Designing an antibody Fv against Trichinella major sperm protein

This site on the major sperm protein of Trichinella poses a mixed chemical problem. Its strands expose tryptophan and isoleucine among lysine, arginine and acidic side chains. A binder has to cover nonpolar surface while offering partners to the polar groups it takes out of water. All structures and binding outcomes here are computed, not measured.

Target sequence: MEKNSEEIAVIPKGDIWLNWPCLGDQVTNMQIINTGNRPLAWQLSSNHEERYQFMPSRGSLLGNSSVKVCITVKAFSLEAENLELIDDEIIVQWVEDREQRAKFNPKLFDQAKAKWKSVRVRYNA

Starting Fv: VH: EVQLVESGGGLVQPGGSLRLSCAASGFSSLILETHWVRQAPGKGLEWVASIDLNSGITSYADSVKGRFTISADTSKNTAYLQMNSLRAEDTAVYYCARVHAGGSGDSENAVYFKYWGQGTLVTVSS VL: DIQMTQSPSSLSASVGDRVTITCRASQSDIEDLAWYQQKPGKAPKLLIYSTDELKSGVPSRFSGSRSGTDFTLTISSLQPEDFATYYCQQSDDTPTFGQGTKVEIK

The two are predicted to dock like this:
Amino acid sequence: MEKNSEEIAVIPKGDIWLNWPCLGDQVTNMQIINTGNRPLAWQLSSNHEERYQFMPSRGSLLGNSSVKVCITVKAFSLEAENLELIDDEIIVQWVEDREQRAKFNPKLFDQAKAKWKSVRVRYNA
Amino acid sequence: EVQLVESGGGLVQPGGSLRLSCAASGFSSLILETHWVRQAPGKGLEWVASIDLNSGITSYADSVKGRFTISADTSKNTAYLQMNSLRAEDTAVYYCARVHAGGSGDSENAVYFKYWGQGTLVTVSS
Amino acid sequence: DIQMTQSPSSLSASVGDRVTITCRASQSDIEDLAWYQQKPGKAPKLLIYSTDELKSGVPSRFSGSRSGTDFTLTISSLQPEDFATYYCQQSDDTPTFGQGTKVEIK
């Protein structure tokens, strides 16, 4: 029995895999799905914002809808980062948009505690 | 080069007050929560308080409710723990810890303490 | 509140031994668990999150598993640097820690 109903599903369900070494920019995708009936405002971040760019990086998701996000990973130095110590994550935050607006309203994140999920980013050696 | 540095610990009499600080550096702009976790000498870890850095919503352990106040100044990347009406049982090393969301997309709102400071000692002695 | 009962409270082991530490949750609806290692005078260090995911840089001799309300940390071949105190932590509501398990050299 699942204790908490999932509001946001992400694809891939597991880790996002990229190639090592990262000598040039790499592009991949993720999908964010609103599995519930309530409209949500969502935004993306990472613990390494210097590396990861998202398009789009934020928006609204009506109930039972989804968005595909293009992730660009900037090249970074192998000597600055040990591969085994890489702990990169992409974080999806969301809040309910009680007024059901179609346009993203960032103030919603100032007014309520956001829910979140993360996706680990791993690099193939 | 993520760092959390606590300060403000010391010796205080029962009924006294102290304010702890947790200065953070090397974190992204969208950090979820800052927590305080304490450890009495020779004892285990005890969660104390949390603050959501975006909304400012706070939470407290029952043992400290009404006496402790957590706050944050995001412009200074610093969290604070105001401790009032201190008791001998509050004697502990106080760690600040920051959460990044855990899991590989399966868990919602999981709190895992990836980042810890070195701790600051608070001694409440009569 | 959710109680985490950790066992044993301490154990003695030799280098090379297989070590198992268990945390039992007071409620069956705990989704996930974390494990921490703490050495004297140091802050805790996250080893495992989401029950069985190793944090980057953690040696593969560490593993986590679950059976019902019992969560287990296993060290397959104990090394000298593994003598420490280990804590479990649930995060379903407010975070709560187990009492700790001290792993000592025999």

Binder residues are marked HC for the heavy chain or LC for the light chain, and unmarked residues belong to the target. Numbering is sequential along each chain. Each step is compared with the working design, the best so far, which at first is the starting Fv.

Step 1. Is HC N109A affinity-enhancing, affinity-reducing or neutral toward the target?

Prediction: Strongly affinity-reducing, so it is dropped. HC Asn109, in CDR-H3, rests against target Lys115 and Trp116 and shares a backbone hydrogen bond with Trp116. The variant cannot be placed reliably on the target. Alanine retains the backbone groups, which suggests that the asparagine side chain matters for packing or loop shape.

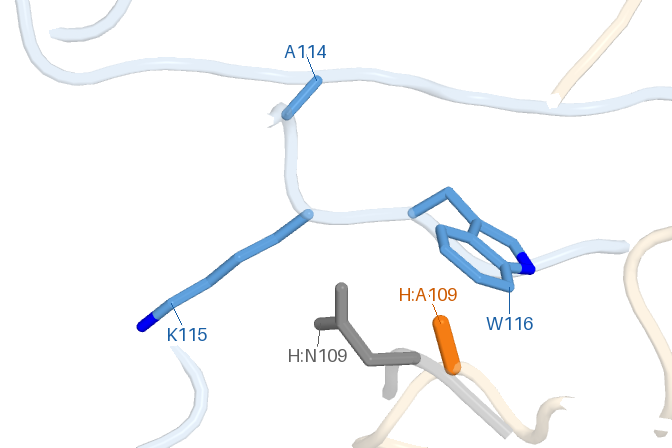
HC N109A beside target Ala114, Lys115 and Trp116, with the old side chain gray, the new one orange and target residues blue. Each close-up shows one of several predicted models, with close polar atoms joined by dashes; the discussion ignores those that don't recur across predictions.

Step 2. Is HC I57Q + HC S104Y + HC N109M expected to increase affinity?

Prediction: No, a large decrease is expected, and the set is discarded. Beforehand, HC Ile57 covers target Ala112 and Lys113, while HC Ser104 touches Gly14 and hydrogen-bonds to Asp15. The variant has no dependable pose. Losing HC Asn109 again could be enough, but the other replacements may contribute.

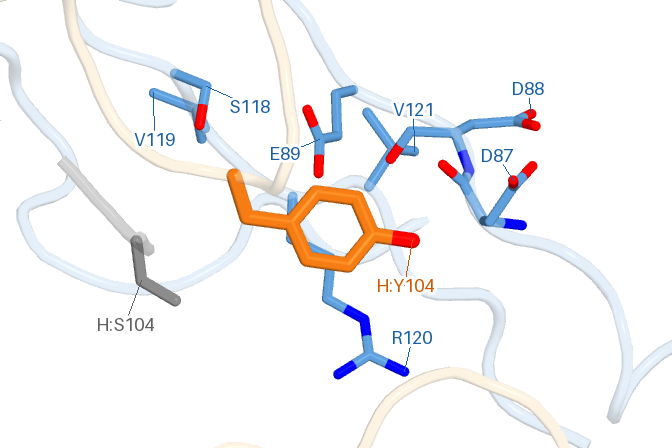
HC S104Y, overlaid on the earlier design's pose, with target Asp87 to Glu89 and Ser118 to Val121.

Step 3. If built, would HC S55G + HC D106K + LC E31Q beat the working design?

Prediction: Probably not; it would fall short, and it is not kept. HC Gly55 loses the serine's contact with target Ala112. HC position 106 reverses charge and grazes Glu6 instead of Lys13 and Lys117, while LC Gln31 settles against Lys3. Removing two acids near target lysines may weaken electrostatic attraction.

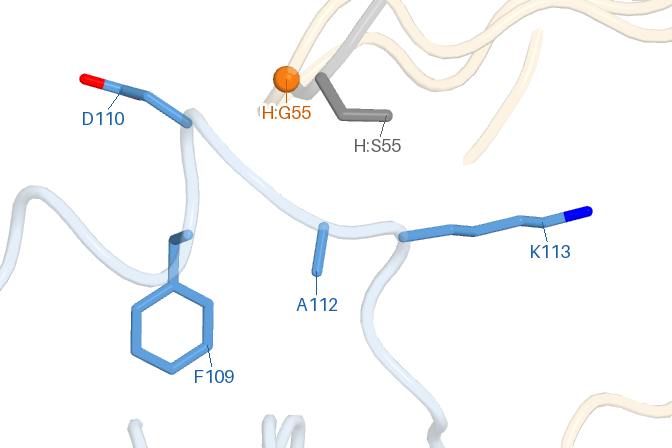
HC S55G with target Phe109, Asp110, Ala112 and Lys113.

Step 4. Should HC S104G + LC E31D bind worse than the working design?

Prediction: No, about the same, so the working design stands. HC Gly104 gives up the hydrogen bond to target Asp15, and the shorter LC Asp31 loses marginal contacts with Lys3 and Asn4. A new salt bridge between LC Glu53 and Arg120 may compensate, or the lost contacts may be worth little.

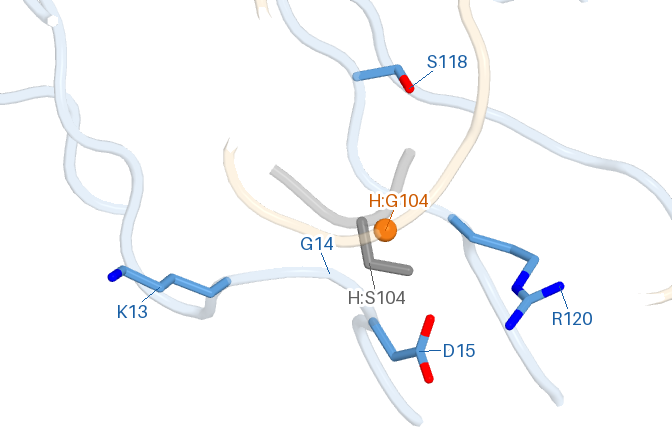
HC S104G with target Lys13, Gly14, Asp15, Ser118 and Arg120.

Step 5. Does HC V99I + HC E108V give better affinity than the working design?

Prediction: Yes, better affinity, and both replacements are carried forward. With one more carbon, HC Ile99 packs against target Trp116, which valine only brushed. HC Val108 loses the glutamate's hydrogen bond to the Glu7 backbone but keeps contact with Glu6, Trp94 and Lys117 and adds Lys115. Nonpolar side chains plausibly suit these tryptophan rings and the hydrocarbon stems of the lysines, though neither replacement is tested alone.

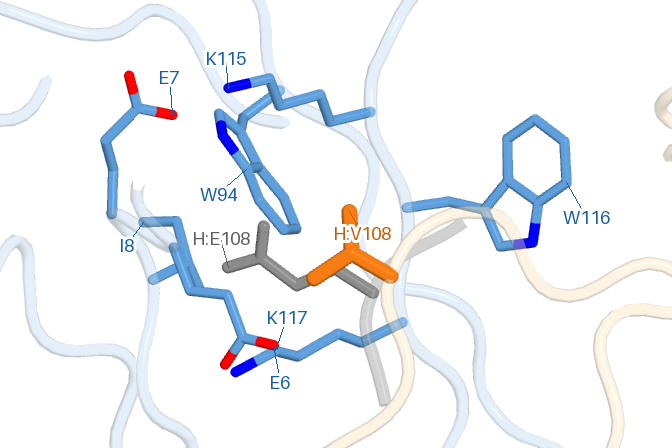
HC E108V among target Glu6, Glu7, Trp94, Lys115 and Lys117.

Step 6. How does HC S104D alter the interaction with the target?

Prediction: The interaction is enhanced, and HC Asp104 joins the working design. The serine by now only skims target Ser118, and aspartate lightly touches Lys13 and Gly14 as well. Hydrogen bonds appear elsewhere, from the HC Gly103 backbone and LC Tyr49 to Arg120, and from HC Ser29 to Glu49. With so little direct contact, the benefit may come from attraction to Lys13 or a better-seated CDR-H3.

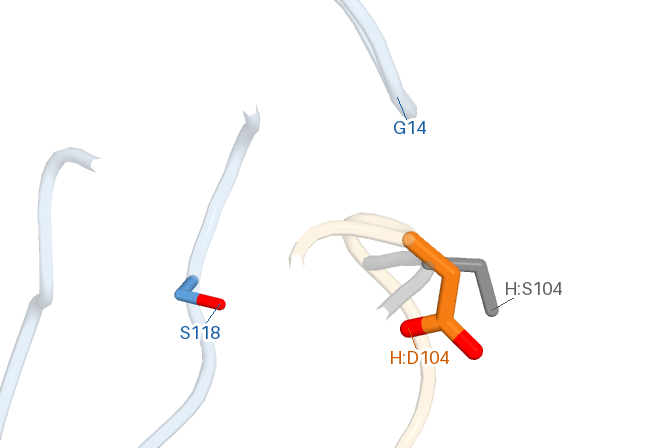
HC S104D near target Gly14 and Ser118.

Step 7. Would you class HC V108F + LC S56R as affinity-enhancing, affinity-reducing or neutral?

Prediction: Sharply affinity-reducing, and neither replacement is kept. HC Phe108 touches target Lys117 but loses Trp94 and Lys115, as though the ring is too large for the space valine fills. LC Arg56 retains the serine's contacts with Leu85 and the Ile86 backbone but brings positive charge close to Arg122. Poor fit, repulsion or both could be responsible.

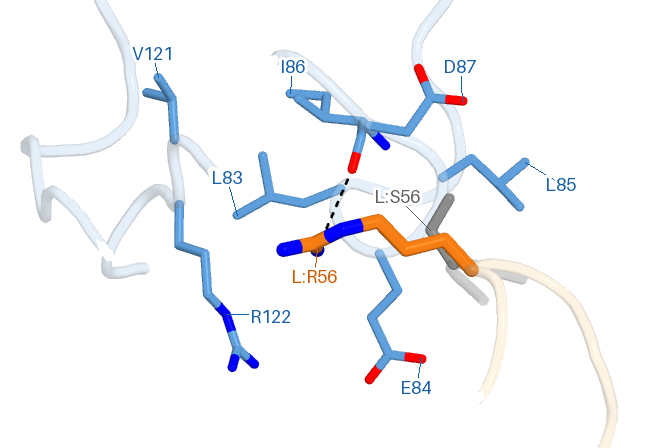
LC S56R with target Leu83 to Asp87, Val121 and Arg122.

Step 8. Is LC T51A expected to raise affinity?

Prediction: No, no change is expected, and threonine stays. Neither side chain at this CDR-L2 position makes lasting contact with the target, so there is probably little to gain or lose.

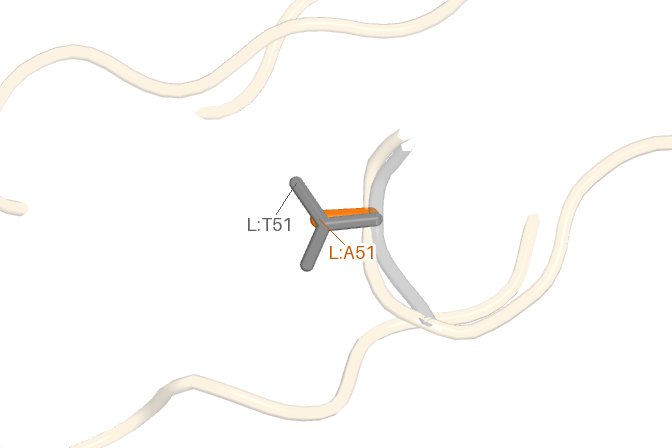
LC T51A, with no target residue near enough to draw.

Step 9. Would HC S29T + LC D32N + LC K55Q outdo the working design at binding?

Prediction: Most likely, yes, and all three are carried forward. HC Thr29, in CDR-H1, keeps a side-chain hydrogen bond to target Glu49 and adds packing against it. Neither LC position has a stable target contact before or after. Elsewhere, hydrogen bonds form from HC Asn54 to Gln93 and from HC Ala110 to Trp116, while those from HC Ala101 to Ser118 and HC Asn109 to Ala114 disappear. Threonine's extra methyl may help, but indirect effects of the LC replacements cannot be excluded.

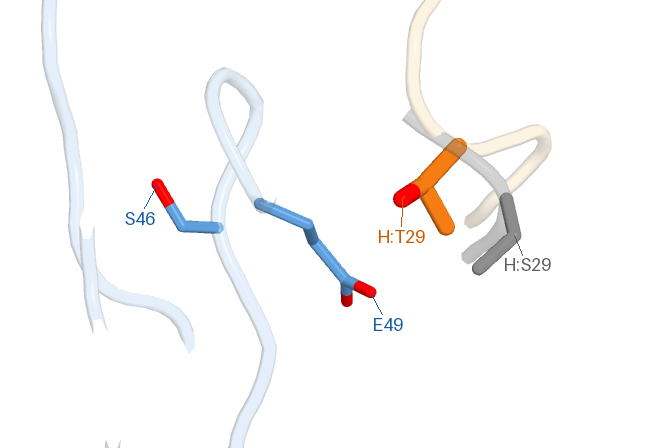
HC S29T beside target Ser46 and Glu49.

Step 10. Should we expect weaker binding from HC D52N + HC S55Y + LC S56N?

Prediction: Yes, far weaker, so the set is dropped. In the working design, HC Asp52 lies against target Lys113, HC Ser55 sits loosely beside the same region, and LC Ser56 touches Leu85. Lost charge or crowding by tyrosine might hurt, but the variant yields no trustworthy structure to show a cause.

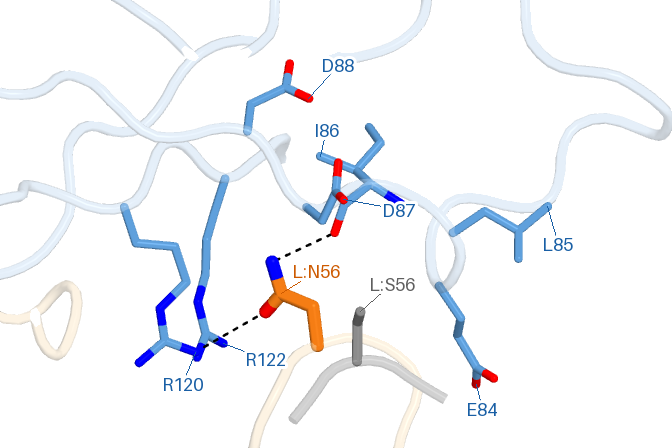
LC S56N with target Glu84 to Asp88, Arg120 and Arg122.

Step 11. Does HC L30I + HC T58S improve on the working design's affinity?

Prediction: No, affinity is poorer, and the pair is discarded. Neither position holds a steady target contact before or after, so direct contacts do not explain the result. The hydrogen bonds exchanged elsewhere in step 9 revert, hinting at a shift in how the loops sit.

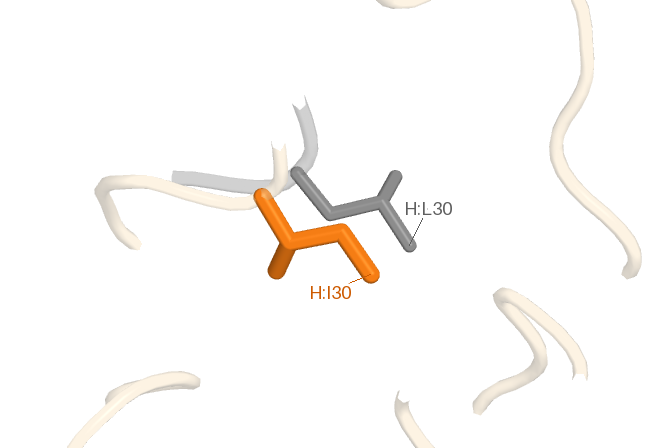
HC L30I, with no target residue within drawing distance.

Step 12. What does HC S28Q + HC N109D do to the interaction?

Prediction: It is greatly diminished, and the working design stands. HC Ser28 hydrogen-bonds to the backbone of target Asn47 and Glu49, whereas the longer glutamine merely grazes Glu50. HC Asp109 preserves the asparagine's contacts with Lys115 and Trp116, although burying a charge there may carry a cost. The two effects cannot be separated.

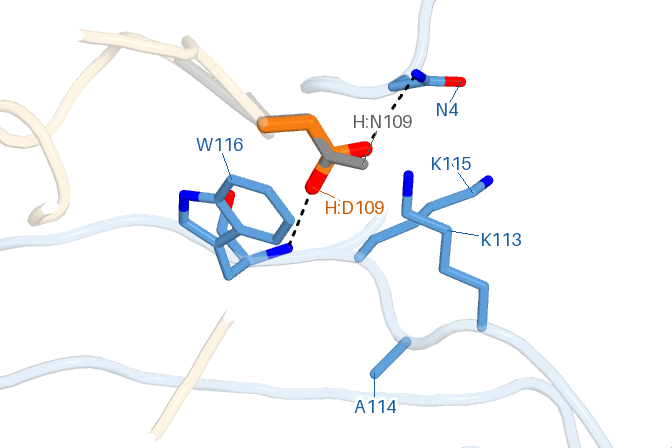
HC N109D with target Asn4 and Lys113 to Trp116.

Step 13. Does HC G102T + HC G105S + HC V111L enhance affinity, reduce it or leave it unchanged?

Prediction: It reduces affinity greatly, and none is kept. HC Thr102 loses the glycine's backbone hydrogen bond to target Glu89. HC Ser105 keeps its backbone bond to Ser118 and gains a bond to Lys13, while HC Leu111 loses a faint contact with Trp116. HC Leu32 also leaves Ile91. Glycine permits backbone shapes that other residues resist, so the added side chains may distort CDR-H3.

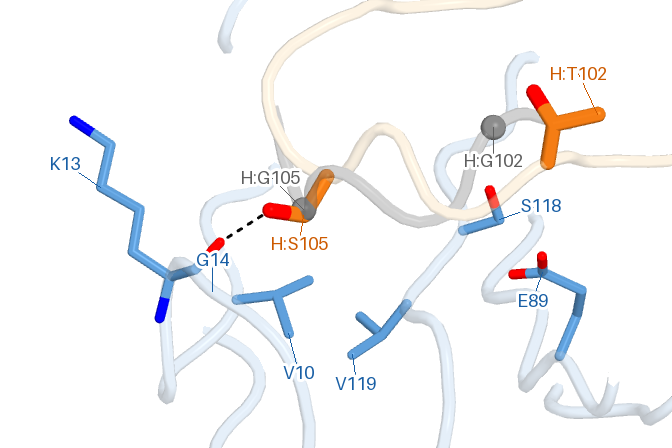
HC G102T + HC G105S with target Lys13, Gly14, Glu89 and Ser118.

Step 14. Is an increase in affinity expected from HC G103M + HC V108F?

Prediction: No, a large decrease is expected, so both are dropped. HC Met103 loses the glycine's backbone hydrogen bonds to target Ser118 and Arg120, and HC Gly105 loses its bond to Ser118. HC Phe108 now touches Asn4 and Lys115 but again misses Trp94. Either replacement could be unseating the loop.

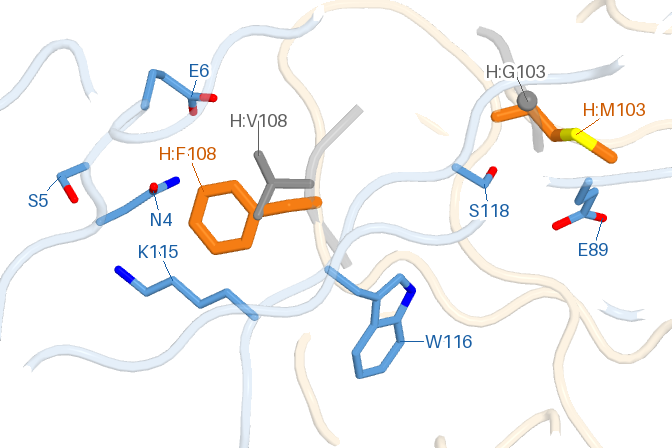
HC G103M + HC V108F with target Asn4, Glu6, Glu89, Lys115, Trp116 and Ser118.

Step 15. If made, would HC I57M + LC S56A bind better than the working design?

Prediction: Probably not; they would be even, and the pair is not adopted. HC Met57 covers target Ala112 and Lys113 as isoleucine does, and LC Ala56 touches Leu85 as serine does. Both positions appear to tolerate replacements of similar size.

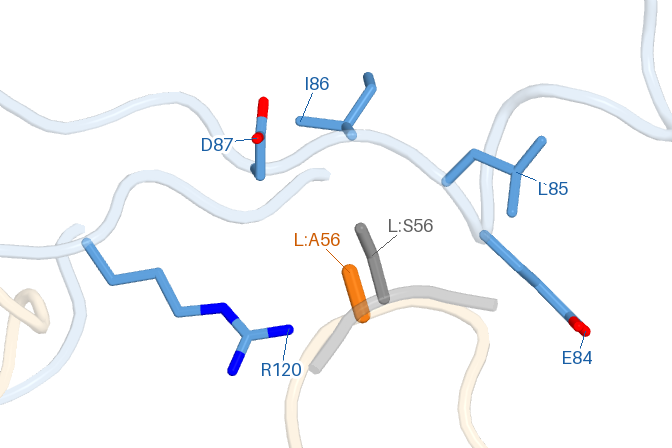
LC S56A with target Glu84 to Asp87 and Arg120.

Step 16. Should HC L32M + HC V111F + LC Y49N bind less well than the working design?

Prediction: Yes, much less well, and the set is discarded. HC Leu32 nestles against target Ile91, Gln93 and Trp116, and methionine holds none of these contacts. In the framework, LC Asn49 loses the tyrosine's hydrogen bond to Arg120, probably because it is too short. HC Phe111 does pack against Trp116, but it may displace neighbors such as HC Glu33, which loses contact with that ring.

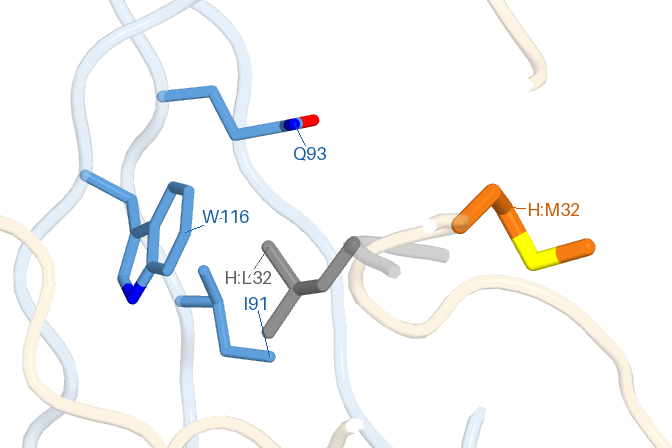
HC L32M with target Ile91, Gln93 and Trp116.

Step 17. Does HC L32K + HC D106H give higher affinity than the working design?

Prediction: No, lower affinity, so neither is kept. HC Lys32 loses the leucine's packing, as might be expected of a charge at a largely nonpolar patch. HC Asp106 by now forms a salt bridge with target Lys13 and hydrogen bonds to the backbone of Met1 and Glu2. Histidine gives these up and only brushes Glu6 and Lys117. Both losses may contribute.

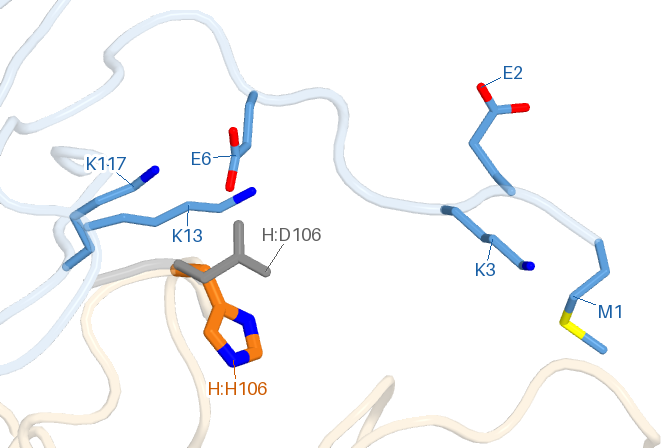
HC D106H with target Met1, Glu2, Lys3, Glu6, Lys13 and Lys117.

The best design overall carries HC S29T + HC V99I + HC S104D + HC E108V + LC D32N + LC K55Q. It is predicted to bind far better than the starting Fv, and its interface is modelled with confidence.

Final Fv: VH: EVQLVESGGGLVQPGGSLRLSCAASGFSTLILETHWVRQAPGKGLEWVASIDLNSGITSYADSVKGRFTISADTSKNTAYLQMNSLRAEDTAVYYCARIHAGGDGDSVNAVYFKYWGQGTLVTVSS VL: DIQMTQSPSSLSASVGDRVTITCRASQSDIENLAWYQQKPGKAPKLLIYSTDELQSGVPSRFSGSRSGTDFTLTISSLQPEDFATYYCQQSDDTPTFGQGTKVEIK

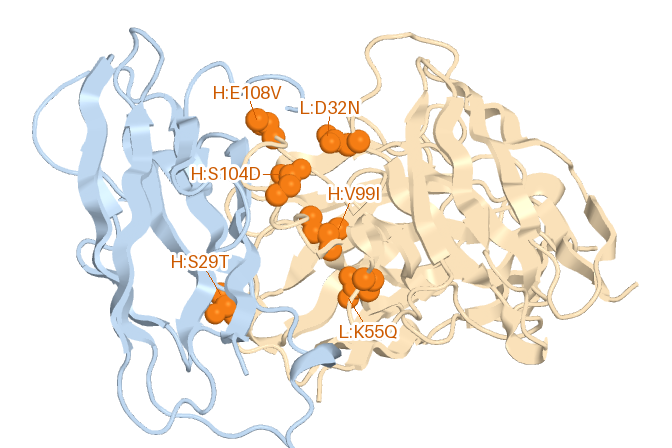
The final complex, with the target pale blue, the binder pale orange and side chains that differ from the start as orange spheres.

The predictions favor compact nonpolar side chains over the target's strands: HC Leu32 and HC Ile99 at Trp116, HC Ile31 at Ile91, and HC Val108 among Trp94, Lys115 and Lys117. They also favor a CDR-H3 that hydrogen-bonds through its backbone to Glu89, Trp116, Ser118 and Arg120, with glycines at HC 102, 103 and 105 and asparagine at HC 109.

Around this core, the favored design pairs HC Glu33 with Lys113, HC Asp106 with Lys13, HC Lys114 with Asp87, and LC Glu53 and LC Tyr49 with Arg120. It has aspartate at HC 104 and small hydroxyl side chains at HC 28 and 29, beside Glu49.

The predictions argue against replacing HC Asn109 or HC Leu32, adding bulk at those CDR-H3 glycines or HC 108, removing acids near target lysines, and placing arginine at LC 56 next to Arg122. Of these preferences, only HC Asn109 and HC Asp104 rest on single replacements; the others are inferred from combined replacements and modelled contacts.